# Minibinder swaps against a Bacillales ester cyclase

The target was an ester cyclase from Bacillales.

Target sequence: MSAEKQHIAEQWFMEYFTKGNTDVLDSLTAPDFVYHGRNGKSDRDKMKEFMNWFRSVFHGDEWILEDVIEQGDRLVVRYTGRMTYKGGWFDIPPENQQVRETGIIIFRFEEGKVKEVWCENSDAAILYELGALKPNTHEAF

Starting binder: MKDKSIDVELADGSTYHLSKEKIKRLQKKLRRQGLDIDSLSIKQLREMENNEFTLSFFIPSDDPDFELFKLLAKAAKKIKEQQ

All structures were predicted, and each swap's effect was inferred from computation rather than measured.

## Contacts with the target's Trp89–Asp91 loop and Asn39

The first mutant was E47M+S56K. Binder Glu47, in helix 2, had hydrogen-bonded to the target's Trp89 and Phe90 backbone, and Ser56, in helix 3, to the target's Asn39. Predicted binding was far weaker than for the starting design, with no reliable placement of the binder. Methionine could not replace the carboxylate's bonds, and lysine may have been too bulky.

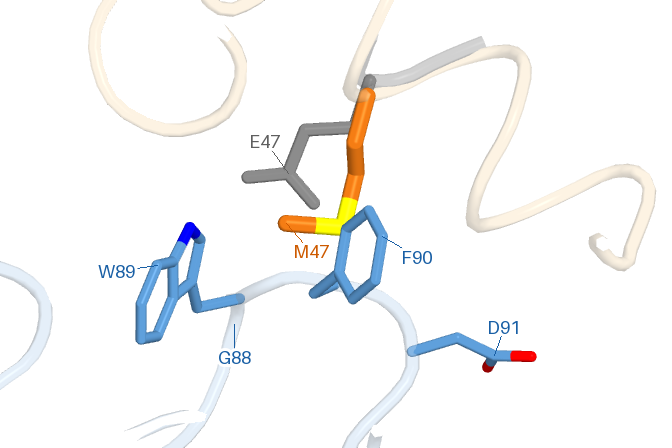
E47M overlaid on the earlier pose near target Trp89 and Phe90, with the old side chain gray, the new one orange and target residues blue. The close-ups each come from a single predicted structure, whose polar contacts are dashed; the discussion ignores those that don't recur across predictions.

L40R+E47R+E52R+P60D changed Glu47 again, along with Leu40, which lay against target Phe90, Pro60, which grazed target Arg38, and Glu52, which had no consistent partner. Predicted binding fell sharply, and no dependable complex emerged. Arginines probably suited neither the greasy contact at 40 nor the hydrogen-bond acceptor role at 47.

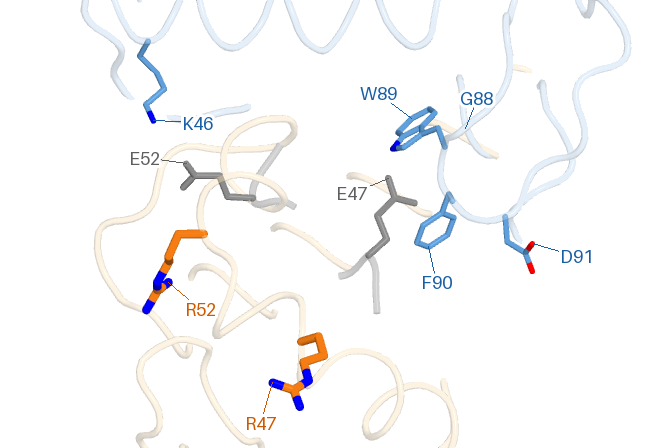
E47R and E52R overlaid on the earlier pose near target Lys46, Trp89 and Phe90.

Q44H+E52Q paired another Glu52 swap with one in helix 2, where Gln44 had bonded to the target's Phe90 backbone and rested against Phe90 and Asp91. The mutant was predicted to bind much more weakly and could not be placed with confidence. Histidine may have lacked the reach for glutamine's bond.

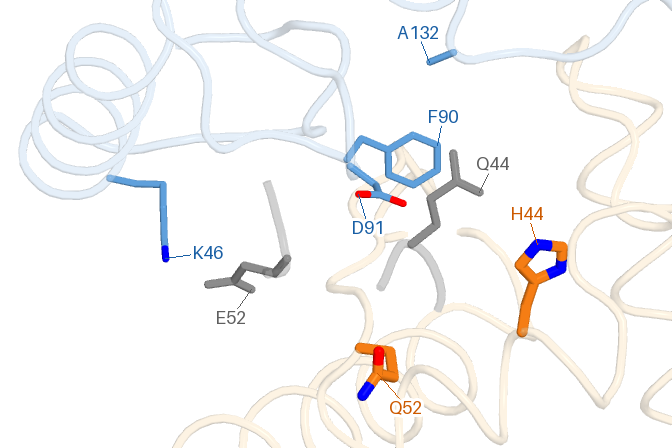
Q44H and E52Q overlaid on the earlier pose near target Lys46, Phe90 and Asp91.

## Helix 3 and its neighbors around the target's Trp53

In E52A+F57L, the binder gave up the Phe57 ring, which had sat among the target's Arg38, Trp53, Trp89, Asp123 and Leu127. Much weaker binding was predicted. Ala52 only brushed target Asn39. Leu57 gained a backbone bond to Arg38 but lost Trp53, while binder Phe53 left target Lys46 and Glu49 for Asp123. Leucine probably underfilled this aromatic pocket.

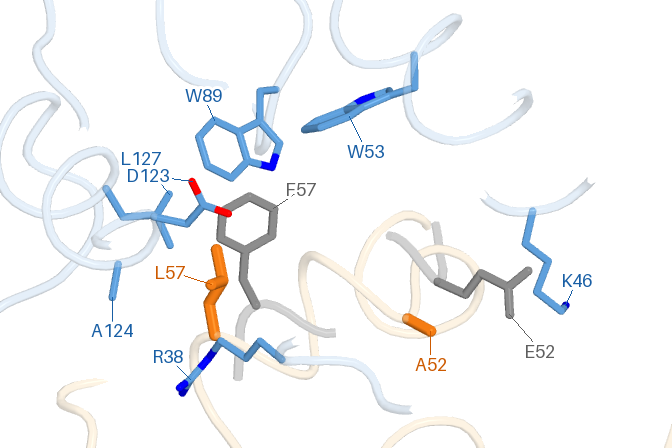
F57L and E52A with target Arg38, Lys46, Trp53, Trp89 and Leu127.

Q44E+N51Y replaced the amide bonded to the target's Phe90 backbone and a binder loop asparagine that skimmed target Trp53. Predicted binding was far weaker, and the pose was uncertain. Glutamate could not donate a hydrogen bond as glutamine could, though the bulky tyrosine may also have interfered.

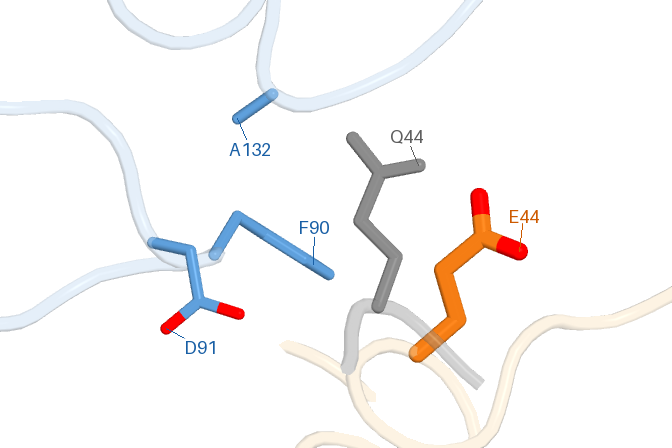
Q44E beside target Phe90, Asp91 and Ala132.

Q44E+S56A repeated that glutamate and removed the Ser56 hydroxyl bonded to target Asn39. Predicted binding weakened. Ala56 still touched Asn39, but Glu44 lost the backbone bond and sat close to the target's Asp91, and binder Glu47 lost its bonds to Trp89 and Phe90. Repulsion between the acids plausibly loosened helix 2.

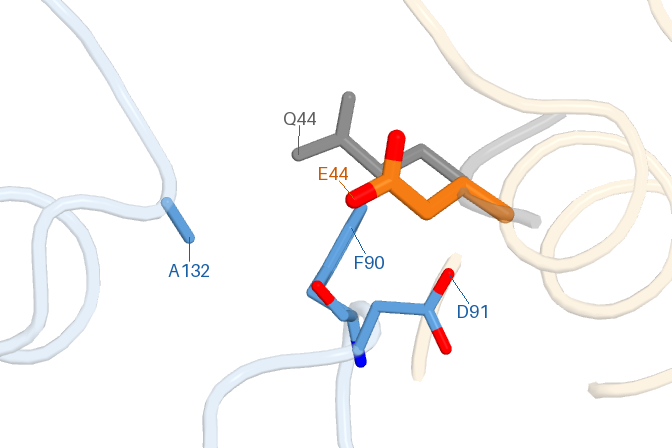
Q44E with target Phe90 and Asp91.

E47G+E52H+S56Q+F58Y altered the hydrogen-bonding Glu47 and Ser56, the unpartnered Glu52, and Phe58, which had nestled against target Phe90, Leu127 and Leu133. Binding was predicted to be far weaker, with no trustworthy pose. Glycine removed a bonding side chain and tyrosine brought a hydroxyl to an oily patch, so several causes were possible.

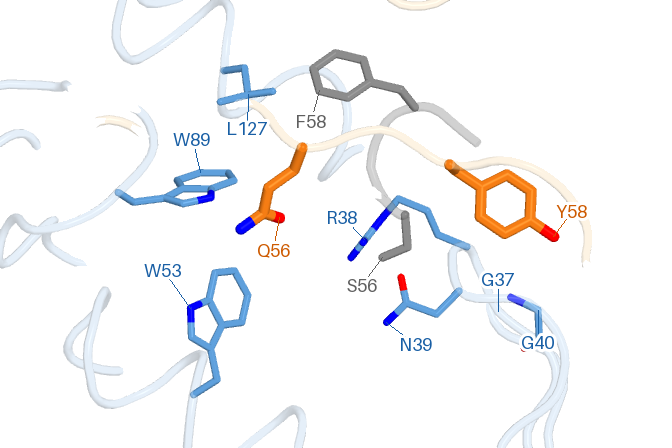
S56Q and F58Y overlaid on the earlier pose near target Asn39, Trp89 and Leu127.

M48A+F57Y shortened Met48, which had leaned on target Phe90, and added a hydroxyl to the ring beside target Trp53 and Trp89. Predicted binding came out weaker. Tyr57 kept most of the ring's neighbors, but Ala48 and binder Leu40 lost touch with Phe90, and Glu47 lost its Trp89 bond. Thinner cover over Phe90 or the added polarity could have been responsible.

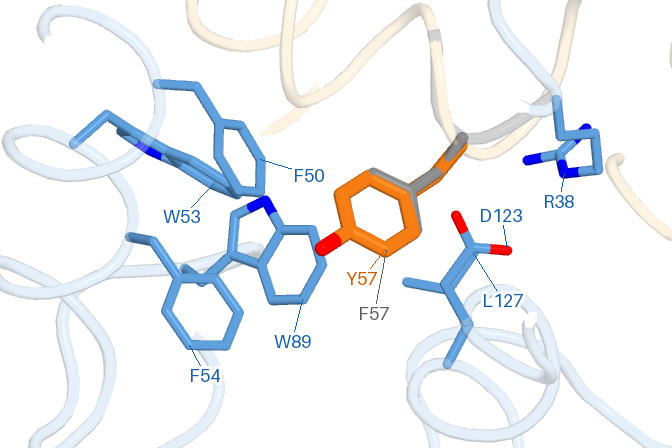
F57Y among target Arg38, Trp53, Trp89, Asp123 and Leu127.

E52Q+D62Y changed binder acids in helix 3 and the following loop, neither of which had a lasting target contact. Predicted binding dropped steeply, leaving the placement unresolved. The contacts did not explain this, and it raised the possibility that Glu52 had mattered in the earlier mutants too.

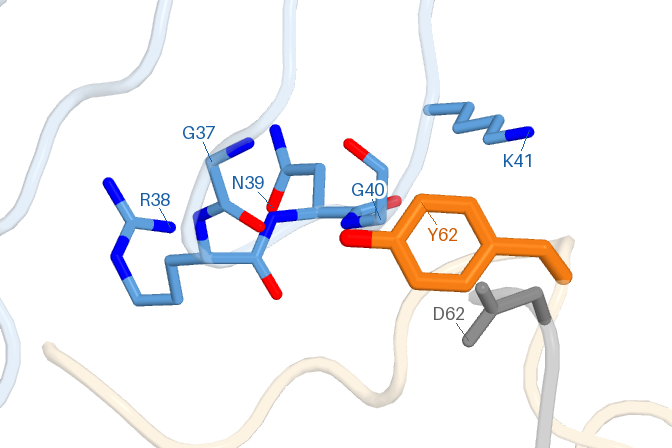
D62Y overlaid on the earlier pose near target Arg38, Asn39 and Lys41.

S56A+F58L trimmed the serine bonded to target Asn39 and the ring against target Phe90, Leu127 and Leu133. Predicted binding was stronger, and this mutant became the running best. Ala56 rested on Asn39 and Leu58 kept the ring's partners, although binder Glu47 lost its Trp89 bond. Nonpolar contact apparently sufficed at both positions, but neither swap could be credited alone.

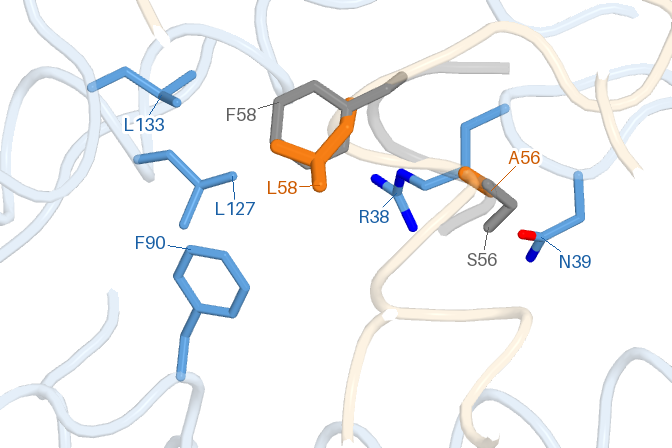
S56A and F58L with target Asn39, Phe90, Leu127 and Leu133.

## Helices 1 and 2 and the patch around the target's Phe90

R32M+I42K, made on this running best, replaced Arg32 in helix 1, which had lightly touched target Tyr128, Asn136 and Glu139, and Ile42 in helix 2, which had no regular partner. Predicted binding was essentially unchanged, so neither swap was kept. The new side chains found no steady contacts, and binder Met48 slipped off target Phe90. Both swapped positions seemed peripheral.

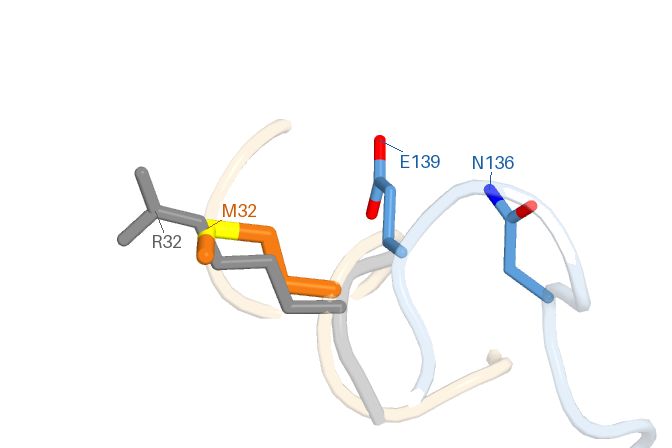
R32M near target Asn136 and Glu139.

K43I+F57E removed a lysine lying against target Asp91 and the ring then touching target Trp53, Trp89 and Asp123. The prediction was for far weaker binding, without a credible pose. Burying a carboxylate between tryptophans and beside an aspartate was probably costly, and isoleucine offered Asp91 no polar partner.

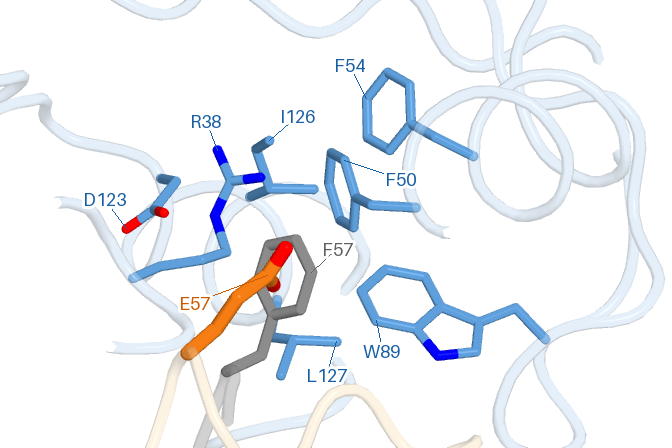
F57E overlaid on the earlier pose near target Phe50, Trp89, Asp123 and Leu127.

Q33V+L35W+Q44I+E47D changed Gln33, whose backbone bonded to target Tyr128, and Leu35, a loop residue against target Phe90 and Leu133. It also replaced Gln44 and Glu47, both bonded to the Phe90 backbone. Predicted binding was much weaker, and the binder had no settled position. Isoleucine could not make the side-chain bond, aspartate may have fallen short, and tryptophan may have crowded the patch.

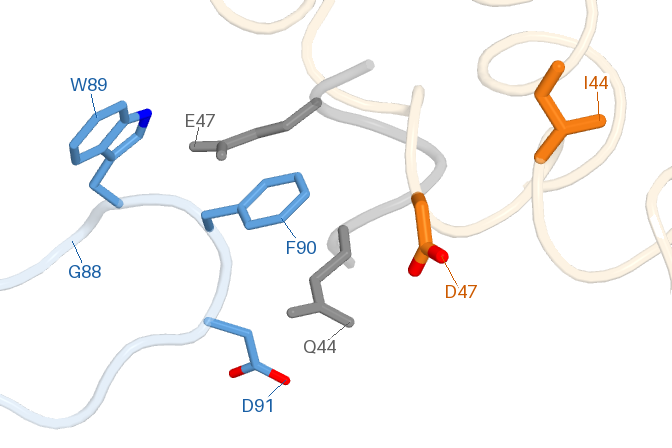
Q44I and E47D overlaid on the earlier pose near target Trp89, Phe90 and Asp91.

L35M+A56M+F57Y+L58M altered both leucines on the target's Phe90 and Leu133, the alanine against its Asn39 and the ring between its tryptophans. Predicted binding weakened greatly. Met56 and Tyr57 kept their predecessors' neighbors, but Met35 lost Phe90, Met58 lost Leu127 and Leu133, and binder Gly34 lost its backbone bond to target Lys134. The flexible methionines seemed to fit the hydrophobic patch less snugly.

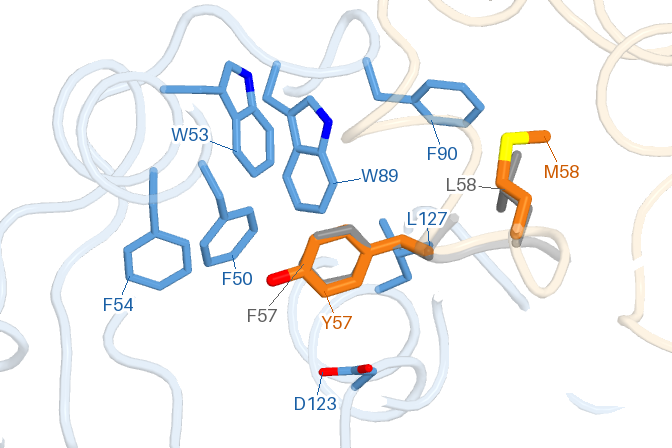
F57Y and L58M with target Trp53, Trp89, Phe90 and Leu127.

R31T+R32I+Q33F+Q44L replaced the helix 1 arginines that brushed target Asn136, along with Gln33 at target Tyr128 and Gln44 at target Phe90. Far weaker binding was again predicted, with no reliable complex. Leucine could not supply Gln44's hydrogen bond, although the helix 1 swaps may have contributed.

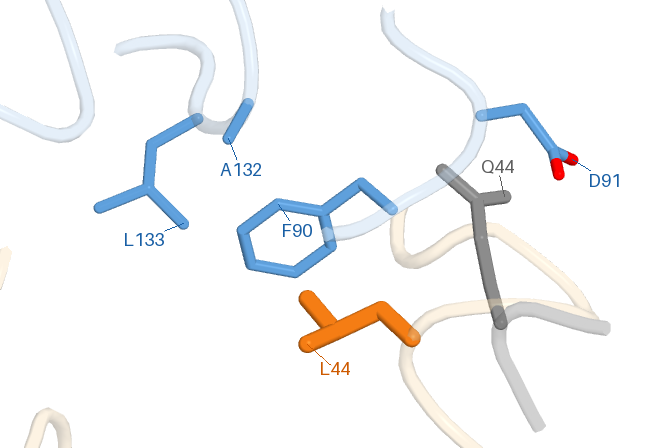
Q44L beside target Phe90, Asp91 and Leu133.

L35R+L40I+K43A+Q44F changed the loop leucines touching target Phe90, plus Lys43 and Gln44, which lay against target Asp91. Predicted binding fell far below the running best, and the pose was indeterminate. The likely costs were a charge on the hydrophobic patch and the loss of the amide at 44.

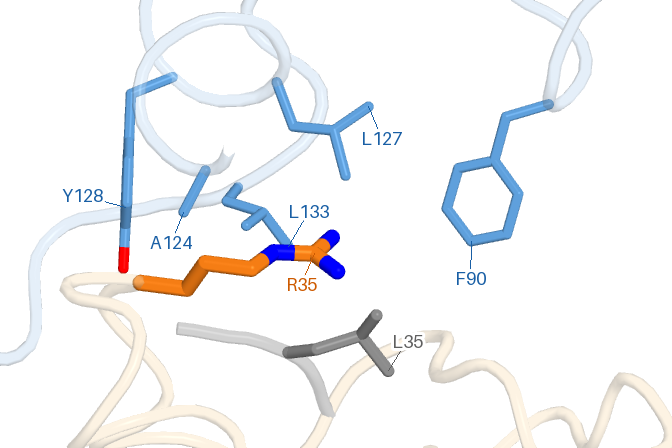
L35R overlaid on the earlier pose near target Phe90, Leu127, Tyr128 and Leu133.

R32M+K43S+L58F+S61A replaced the peripheral Arg32, Lys43 beside target Asp91, Leu58 on the hydrophobic patch, and Ser61, which had bonded to the backbone of target Asn39 and Gly40. Predicted binding grew stronger, making this the running best. Ser43 hydrogen-bonded to Asp91, the restored Phe58 met Phe90, Leu127 and Leu133, and Ala61 made a backbone bond with target Arg38, while Met32 only grazed Asn136. Binder Glu47 regained its Trp89 bond and Phe57 its Leu127 contact. The added bonds and packing plausibly helped, but no swap was isolated.

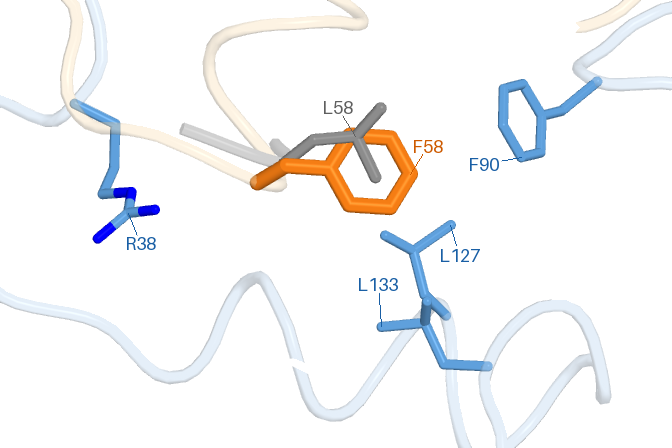
L58F with target Arg38, Phe90, Leu127 and Leu133.

## The interface as a whole

That last mutant was the best overall. It differed from the start by R32M+K43S+S56A+S61A and had a confidently modelled interface with stronger predicted binding.

Final binder: MKDKSIDVELADGSTYHLSKEKIKRLQKKLRMQGLDIDSLSISQLREMENNEFTLAFFIPADDPDFELFKLLAKAAKKIKEQQ

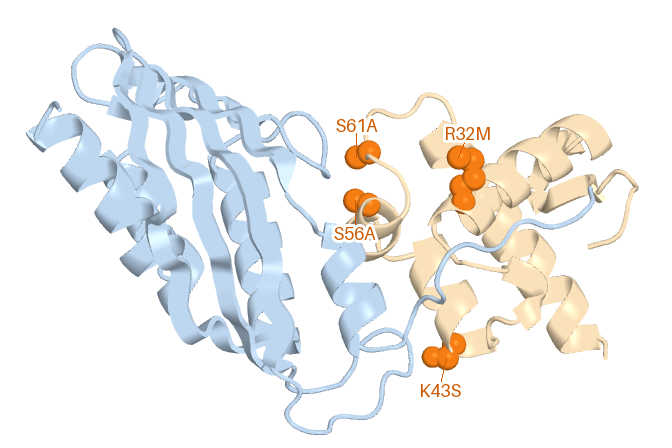
The final complex, with the target pale blue, the binder pale orange and side chains that differ from the start as orange spheres.

The predictions favored a hydrophobic core, with binder Phe53 against target Phe50 and Trp53, and Phe57 between target Trp53 and Trp89. Phenylalanine or leucine at 58 covered the target's Phe90, Leu127 and Leu133, supported by binder Leu35, Leu40 and Met48.

They also favored polar partners for the target's Trp89–Asp91 loop: Gln44 and Glu47 for the Phe90 backbone, Glu47 and Thr54 for Trp89, and Ser41 and Ser43 for Asp91. Small residues at binder positions 56 and 61 suited the target's Arg38 and Asn39.

Every mutant that replaced binder Gln44, Glu47, Glu52 or Phe57 had weaker predicted binding, although each carried other swaps and Glu52's role remained unexplained. The predictions therefore favored keeping those residues, and avoiding long side chains at 56, charges in the hydrophobic core and an acid facing the target's Asp91.